User: The target is a ChrR cupin-like domain protein from Gammaproteobacteria: MIIPFMKENIKWSKTPFSGVEFCWLSEKTENGRTAILKFDDHAELPLHNHPGWEQIYVLEGRLQINSEIYKTNDFALIEGKTDHSILALEPSKYITISQIEGVNIIE

The starting binder is a nanobody: EVQLVESGGGLVQPGGSLRLSCTASGMRSRYNLMGWYRQAPGNQRELAATITSDGRTDYADSVKGRFTISRDKNTVYLQMNSLKPEDTAVYYCHLDLGMGPYDPRDYWGQGTQVTVSS

Predicted complex (target, then binder):
Amino acid sequence: MIIPFMKENIKWSKTPFSGVEFCWLSEKTENGRTAILKFDDHAELPLHNHPGWEQIYVLEGRLQINSEIYKTNDFALIEGKTDHSILALEPSKYITISQIEGVNIIE
Amino acid sequence: EVQLVESGGGLVQPGGSLRLSCTASGMRSRYNLMGWYRQAPGNQRELAATITSDGRTDYADSVKGRFTISRDKNTVYLQMNSLKPEDTAVYYCHLDLGMGPYDPRDYWGQGTQVTVSS
Repeated sequence: MIIPFMKENIKWSKTPFSGVEFCWLSEKTENGRTAILKFDDHAELPLHNHPGWEQIYVLEGRLQINSEIYKTNDFALIEGKTDHSILALEPSKYITISQIEGVNIIE
Repeated sequence: EVQLVESGGGLVQPGGSLRLSCTASGMRSRYNLMGWYRQAPGNQRELAATITSDGRTDYADSVKGRFTISRDKNTVYLQMNSLKPEDTAVYYCHLDLGMGPYDPRDYWGQGTQVTVSS
């Protein structure tokens, strides 16, 4: 069975983080869930980790994840329990696949 | 545990005002999104207003210019002015503690009735 999601159905949901919005592209499966994120210029996610892995594919813009800058078509696999932060250096979008729900914000 | 305590609903005449409040407790993170949704009988629950921890607000078109959302730490207020009969609904406080799609935890109050009638 193919479960489609067409770009015309993207509706941006707000997050607790100013300038960061998202849309689910899939329901949860045994191997993760997919979302698209949109960052305004200089919007950010603070230092955090997840219990499972995350895969990030950059669709547009420039994002700093820890010490490295990721641009259009760049990819990162973030292993579970790895601390990371994300800062948009310009308006940016990425797709993420998250293995397991959960976040621990490091303050 | 997370708890939401709402107050401020009631009966008011058209053109009147009400102020709703909601206090959230039991949170571990200062990052959250709070807001108010409303549901009239026979309708789906709809967004009225939201506010982030750092004060960024957003409003439904139907309430812009009449409603004002504000917050003091973990207490959010909705000042409702120039009330109309179509504003009659149950108003629900909403708290989003999740980091967007990474942890989609959210919480709802029990609701408070707002009735606008002559």

How does it sit on the target?

Expert: All structures and binding outcomes here are computed predictions, not measurements. Numbering is sequential along each chain, with no antibody scheme.

The binder's CDR3 loop makes most of the contact. Its Met99, Pro101 and Tyr102 lie against the target's strands and adjoining loops, meeting both nonpolar and polar side chains. Beside them, CDR1 and CDR2 cover the target loop from Lys14 to Ser18, where binder Leu33 and Asp96 both rest on target Pro16.

User: Binder Arg56 lies against target Ser18, and binder Pro104 against target Trp24 and Glu101. Should R56S/P104Y be considered a gain-of-binding mutant?

Expert: No, it is predicted to lose binding relative to the starting baseline. It has no reliable placement on the target, and with both substitutions made together, neither can be blamed alone.

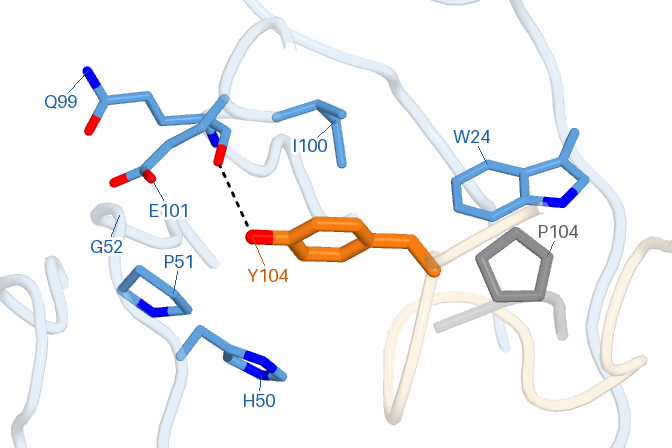
P104Y is shown with the old side chain gray, the new one orange, and target residues including Trp24 and Glu101 blue. Only one of the repeated predictions is pictured each time, with dashes for its possible hydrogen bonds; the text goes by what most predictions agree on, which may be fewer bonds.

User: Binder Gly100 grazes target Thr15, Pro16 and Phe22. Could G100S give the binder a tighter hold?

Expert: No, the predicted hold is looser, and the pose becomes uncertain. Glycine takes little room and allows unusual backbone angles, either of which may matter between binder Met99 and Pro101.

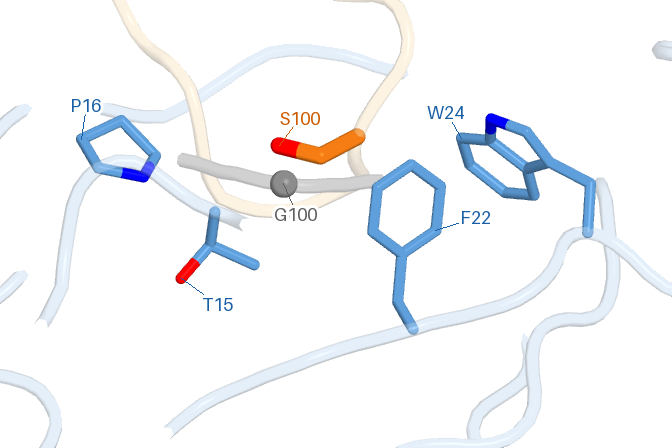
G100S is shown with target Thr15, Pro16, Phe22 and Trp24.

User: Binder Thr52, in CDR2, only brushes target Thr15, Pro16 and Ser18. Does T52L tighten or loosen the modelled complex?

Expert: It tightens the modelled complex, so T52L joins the baseline. Leu52 nestles against target Pro16 and Ser18, and binder Arg56 gains a hydrogen bond to that serine. The longer, nonpolar side chain probably fills space beside the proline ring that threonine leaves open.

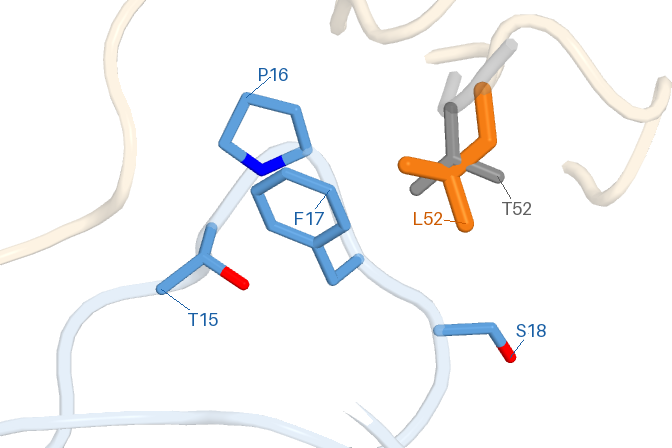
T52L is shown beside the target loop from Thr15 to Ser18.

User: With binder Arg56 now hydrogen-bonded to target Ser18, how does binding shift, if at all, with R56D?

Expert: Predicted binding shifts downward. The binder adopts a different pose, in which Asp56 has no consistent contact with the target. A short, negatively charged side chain may be a poor match for this edge of the interface.

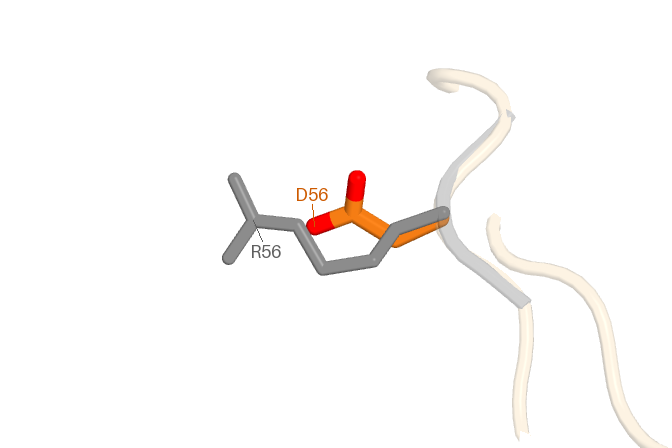
R56D is shown with the earlier binder laid onto the mutant's pose and no target residue near enough to draw.

User: Binder Asp58, also in CDR2, forms a salt bridge with target Lys14. Is D58W a stronger binder than the baseline?

Expert: No, it is predicted to be far weaker, with no dependable pose. Tryptophan removes the charge that pairs with the lysine and adds a bulky ring, and either could explain the loss.

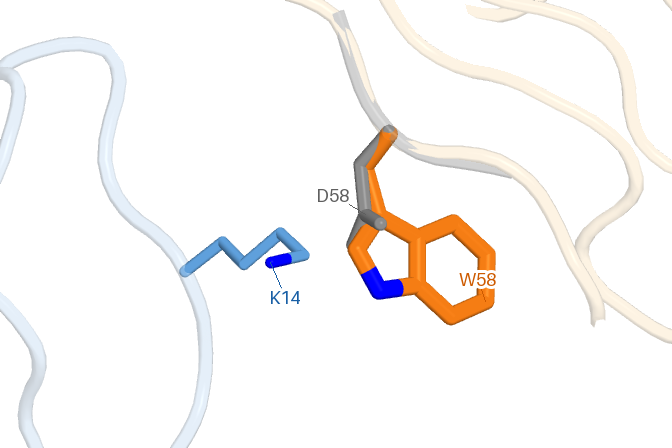
D58W is shown near target Lys14, with the mutant laid onto the baseline pose.

User: In CDR1, binder Tyr31 rests on target Phe17, Pro46 and Ile105. Does Y31L count as a gain-of-binding mutant?

Expert: No, it loses binding in the prediction. Leu31 reaches only target Phe17. Elsewhere, binder Tyr102 picks up target Leu45, while binder Asp103 loses its contact with target Gly102. These mixed changes do not establish why the mutant fares worse.

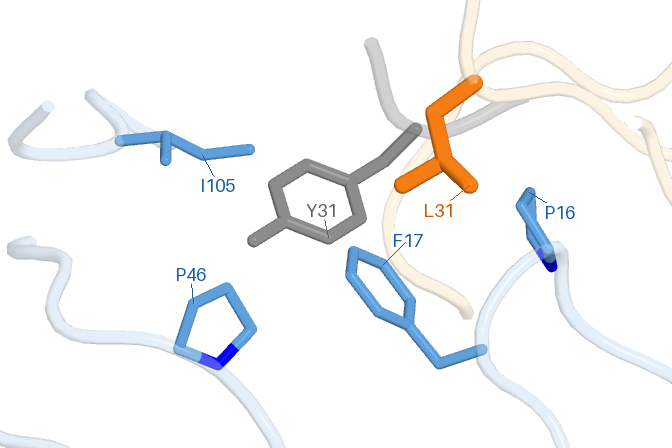
Y31L is shown with target Pro16, Phe17, Pro46 and Ile105.

User: Binder Asp58 pairs with target Lys14, and binder Gly100 skims target Thr15, Pro16 and Phe22. Could D58N/G100P give a tighter hold?

Expert: No, the computed hold is far looser, and the binder cannot be placed with confidence. Asparagine lacks the charge for a salt bridge, and proline restricts the CDR3 backbone. Both are plausible costs, but this mutant cannot separate them.

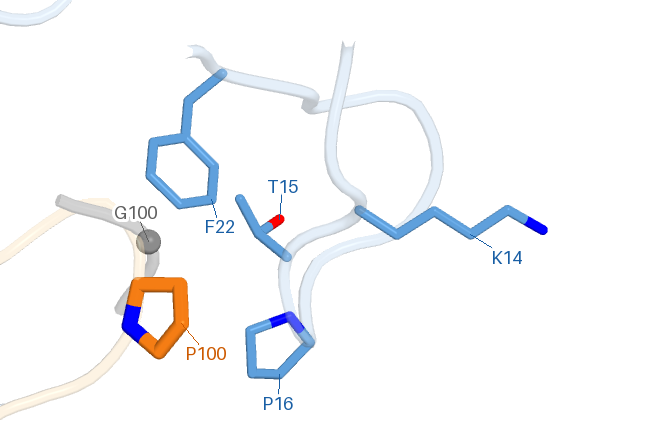
G100P is shown with target Lys14, Thr15, Pro16 and Phe22.

User: Binder Pro101 sits against Phe22, Trp24, Ala35 and Leu37 on the target's strands. Does P101F tighten or loosen the complex?

Expert: It greatly loosens the modelled complex, leaving no trustworthy pose. Although the patch is hydrophobic, phenylalanine may be too large for it. Proline probably supplies a compact fit while also holding the loop in shape.

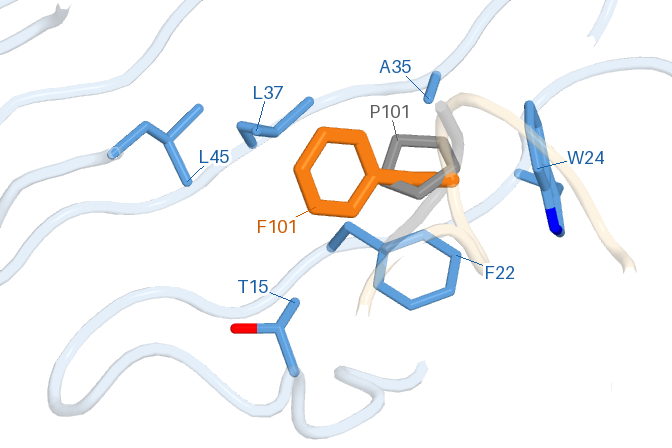
P101F is shown among target residues including Phe22, Trp24, Ala35 and Leu37.

User: Binder Gly98 makes glancing contact with target Pro16 and Phe17. Which way, if any, does binding move with G98N?

Expert: It moves sharply downward in the prediction. The pose is too uncertain to assign new contacts, but CDR3 may need glycine's small size or backbone freedom to position neighbouring Met99.

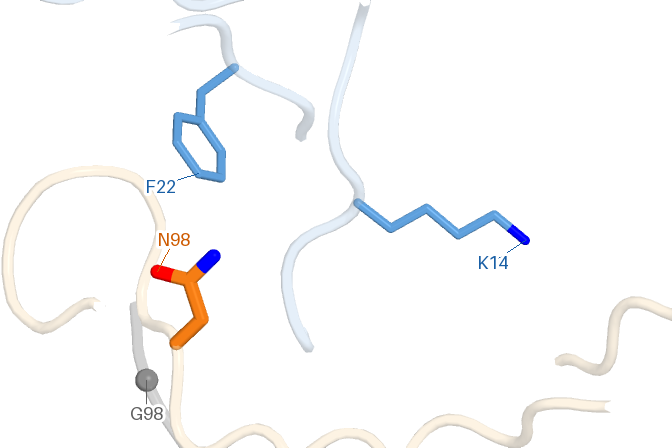
G98N is shown with target Lys14 and Phe22.

User: Back at binder Tyr31, which contacts target Phe17, Pro46 and Ile105, is Y31N stronger than the baseline?

Expert: Yes, it is predicted to be stronger, and Y31N is carried forward with T52L. Asn31 keeps only the contact with target Phe17, and binder Tyr102 gains target Leu45. Both things also happen with leucine, so they do not explain the opposite outcomes. One possibility is that a small polar side chain suits this position better than a nonpolar one.

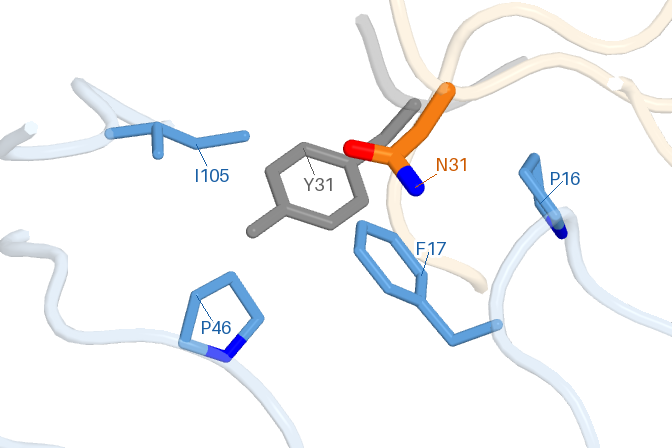
Y31N is shown with target Pro16, Phe17, Pro46 and Ile105.

User: Binder Met99 is now surrounded by target Phe17, Leu45, Pro46, His48, Val103 and Ile105. Should M99D be considered a gain-of-binding mutant?

Expert: No, it suffers a large predicted loss and has no well-defined pose. Aspartate is shorter than methionine, and taking its charge out of water into such a nonpolar pocket is likely to be costly.

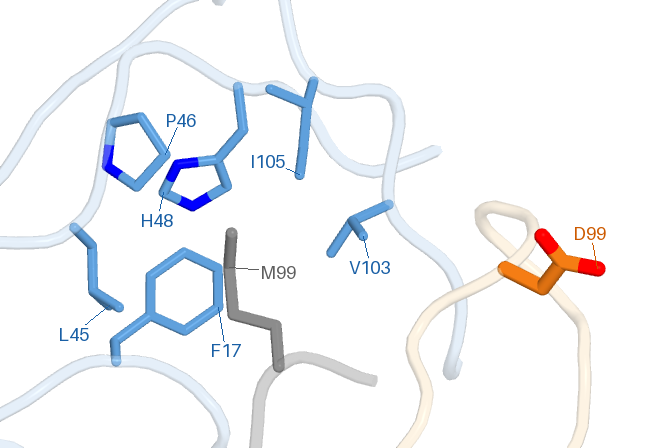
M99D is laid onto the baseline pose among target Phe17, Leu45, Pro46, His48, Val103 and Ile105.

User: Binder Tyr102 touches target Leu37, Leu45, His50, Glu54 and Thr96. It hydrogen-bonds to target Glu54 and Tyr94, and its backbone bonds to that of target Gly102. Could Y102R tighten the hold?

Expert: No, a much looser hold is expected, with the binder's placement in doubt. Arginine could in principle pair with target Glu54, but it probably cannot replace a flat ring that fits the site and positions a hydroxyl for hydrogen bonding.

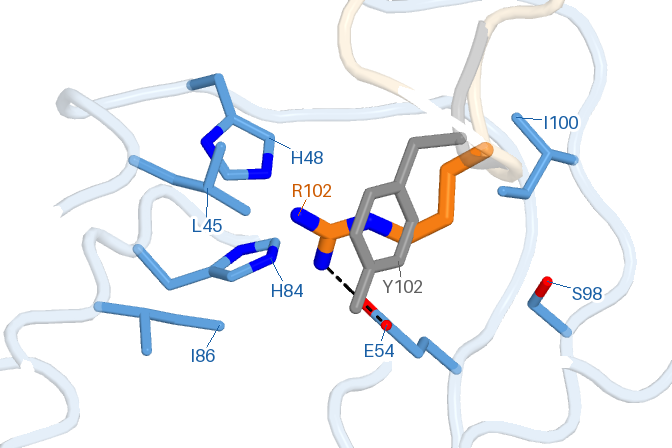
Y102R is shown with target residues including Leu45, His48, Glu54 and His84.

User: Binder Leu97 only just reaches target Pro16. Does L97W tighten or loosen the complex?

Expert: Neither; modelled binding is about the same, and the baseline keeps leucine. Trp97 makes similarly faint contact with target Pro16, which suggests that its extra bulk lies outside the interface.

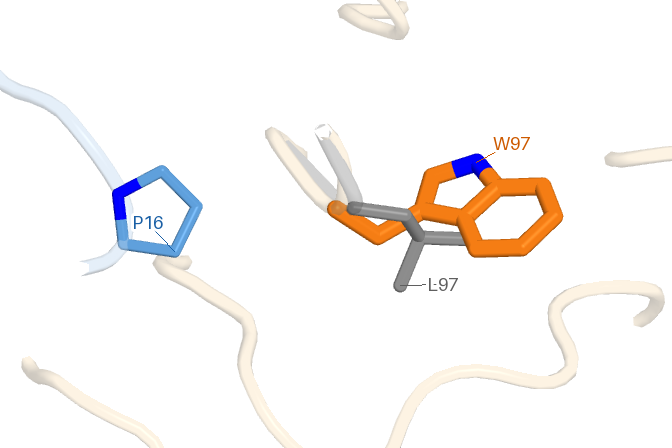
L97W is shown beside target Pro16.

User: Binder Met99 fills the pocket lined by target Phe17, Leu45, Val103 and their neighbours. How does binding shift, if at all, with M99V?

Expert: Computed binding shifts far downward, and no convincing pose emerges. Since valine fares badly just as aspartate does, being nonpolar appears insufficient. The pocket probably needs methionine's reach and flexibility, which a short, branched side chain lacks.

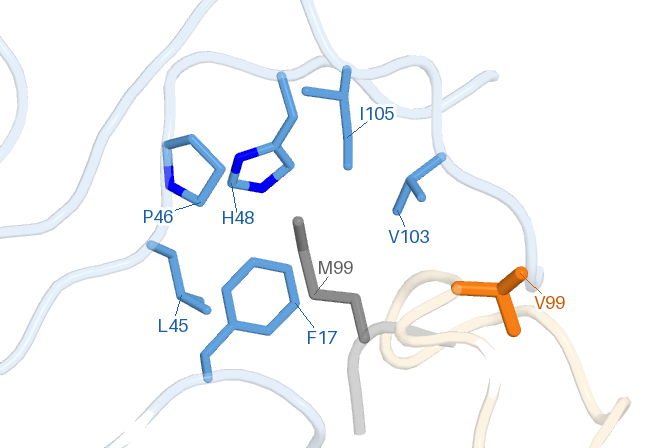
M99V is laid onto the baseline pose among target Phe17, Leu45, Pro46, His48, Val103 and Ile105.

User: Binder Arg56 still hydrogen-bonds to target Ser18. Is R56L a stronger binder than the baseline?

Expert: No, it is predicted to be roughly equivalent, so arginine stays. Leu56 merely brushes target Ser18, which makes the hydrogen bond look dispensable. The loss with aspartate therefore more likely reflects its charge or short reach.

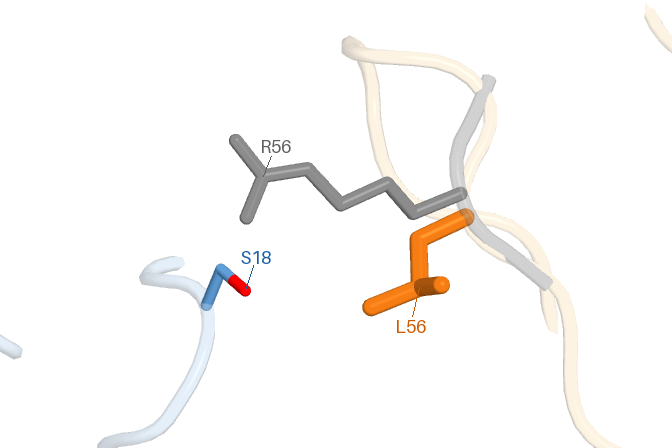
R56L is shown beside target Ser18.

User: Binder Leu97 has only light contact with target Pro16. Is L97F a gain-of-binding mutant?

Expert: No, the predicted effect is neutral, and the baseline is unchanged. Phe97 grazes target Pro16 as leucine and tryptophan do. Added hydrophobic surface seems to bring nothing when it finds no more of the target to cover.

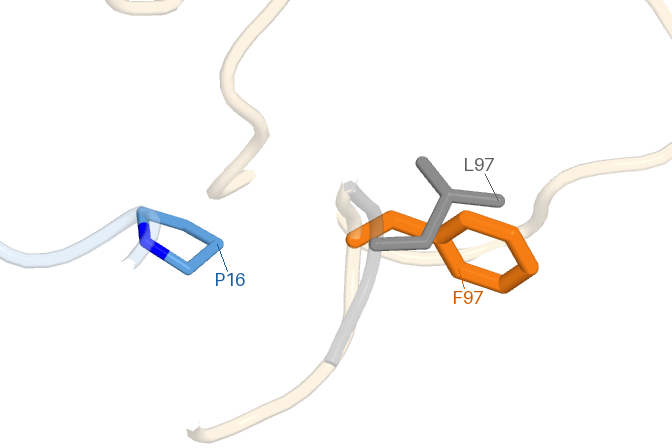
L97F is shown beside target Pro16.

User: Binder Asp103 lies against target Gly102 and Val103, and binder Pro104 against target Trp24 and Glu101. Could D103E/P104E give a tighter hold?

Expert: Yes, the predicted hold is tighter, and both substitutions enter the baseline. Binder Glu103 retains only target Val103. Binder Glu104 gives up proline's packing and sits near the like charge of target Glu101, which would normally be unfavourable. The contacts do not account for the gain, and neither substitution can be credited alone.

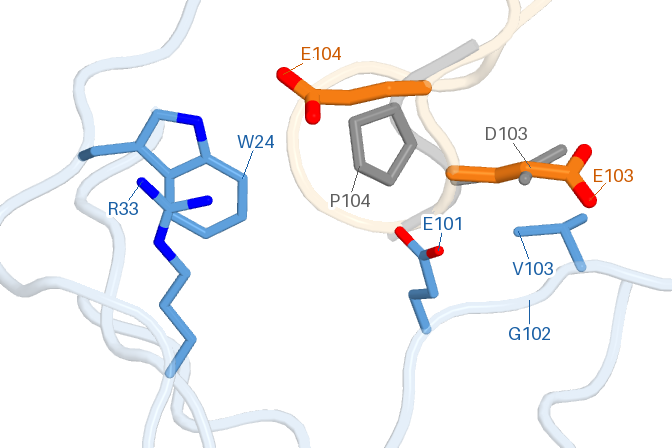
D103E/P104E is shown with target Trp24, Arg33, Glu101, Gly102 and Val103.

User: In this baseline, binder Gly100 lightly touches target Thr15 and Phe22. Does G100W tighten or loosen the complex?

Expert: It loosens the modelled complex severely, and the pose is unresolved. Together with the loss for serine, this suggests that the turn has little room for a side chain or depends on glycine's backbone freedom.

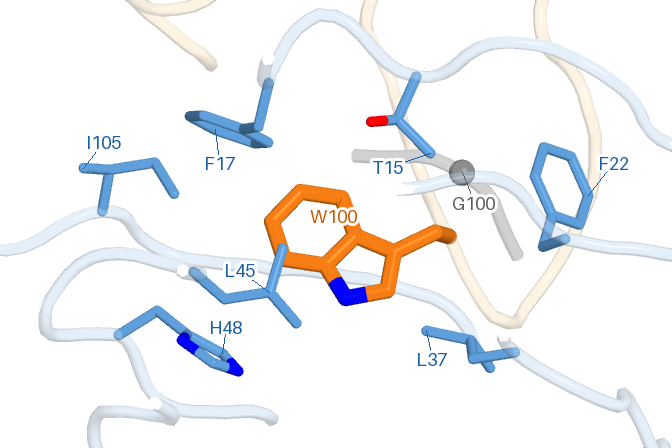
G100W is shown with target residues including Thr15, Phe17, Phe22 and Leu45.

User: Which design comes out best overall?

Expert: The best carries Y31N/T52L/D103E/P104E: EVQLVESGGGLVQPGGSLRLSCTASGMRSRNNLMGWYRQAPGNQRELAATILSDGRTDYADSVKGRFTISRDKNTVYLQMNSLKPEDTAVYYCHLDLGMGPYEERDYWGQGTQVTVSS

It is predicted to bind far better than the starting design, and its interface is modelled with confidence.

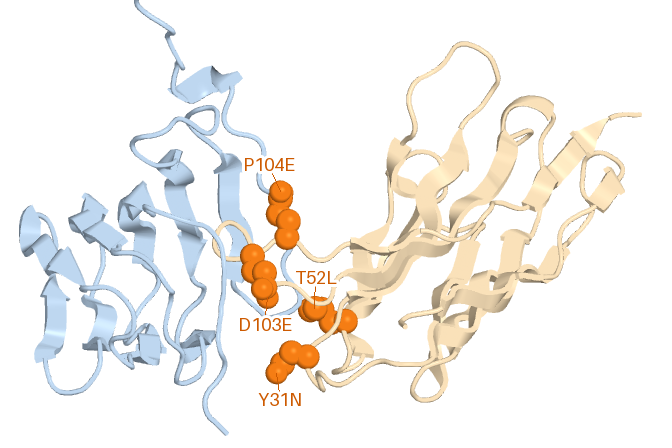
The whole final complex is shown with the target pale blue, the binder pale orange, and the side chains of Y31N/T52L/D103E/P104E as orange spheres.

User: What does this target want from a binder?

Expert: The predictions favour a closely fitted CDR3 core. Binder Met99 supplies a long, flexible, nonpolar side chain for the pocket around target Phe17 and Leu45. Binder Pro101 sets a compact ring against target Phe22 and Trp24, and binder Tyr102 combines aromatic packing with hydrogen bonds to target Glu54 and Tyr94. Glycines at binder positions 98 and 100 probably make that arrangement possible.

Around the core, they favour an acidic residue at binder position 58 for target Lys14, leucine at binder position 52 against target Pro16, and asparagine at binder position 31 beside target Phe17. Glutamates at binder positions 103 and 104 are favoured as a pair, for unclear reasons. The binder tolerates aromatic rings at 97 and leucine at 56, with no predicted gain.

The predictions argue against shortening binder Met99, putting a large ring at 58 or 101, swapping Tyr102 for arginine, or replacing either glycine. Aspartate at 56 and leucine at 31 are also best avoided. Every predicted improvement comes from the binder's surrounding positions, with Gly98 through Tyr102 left intact.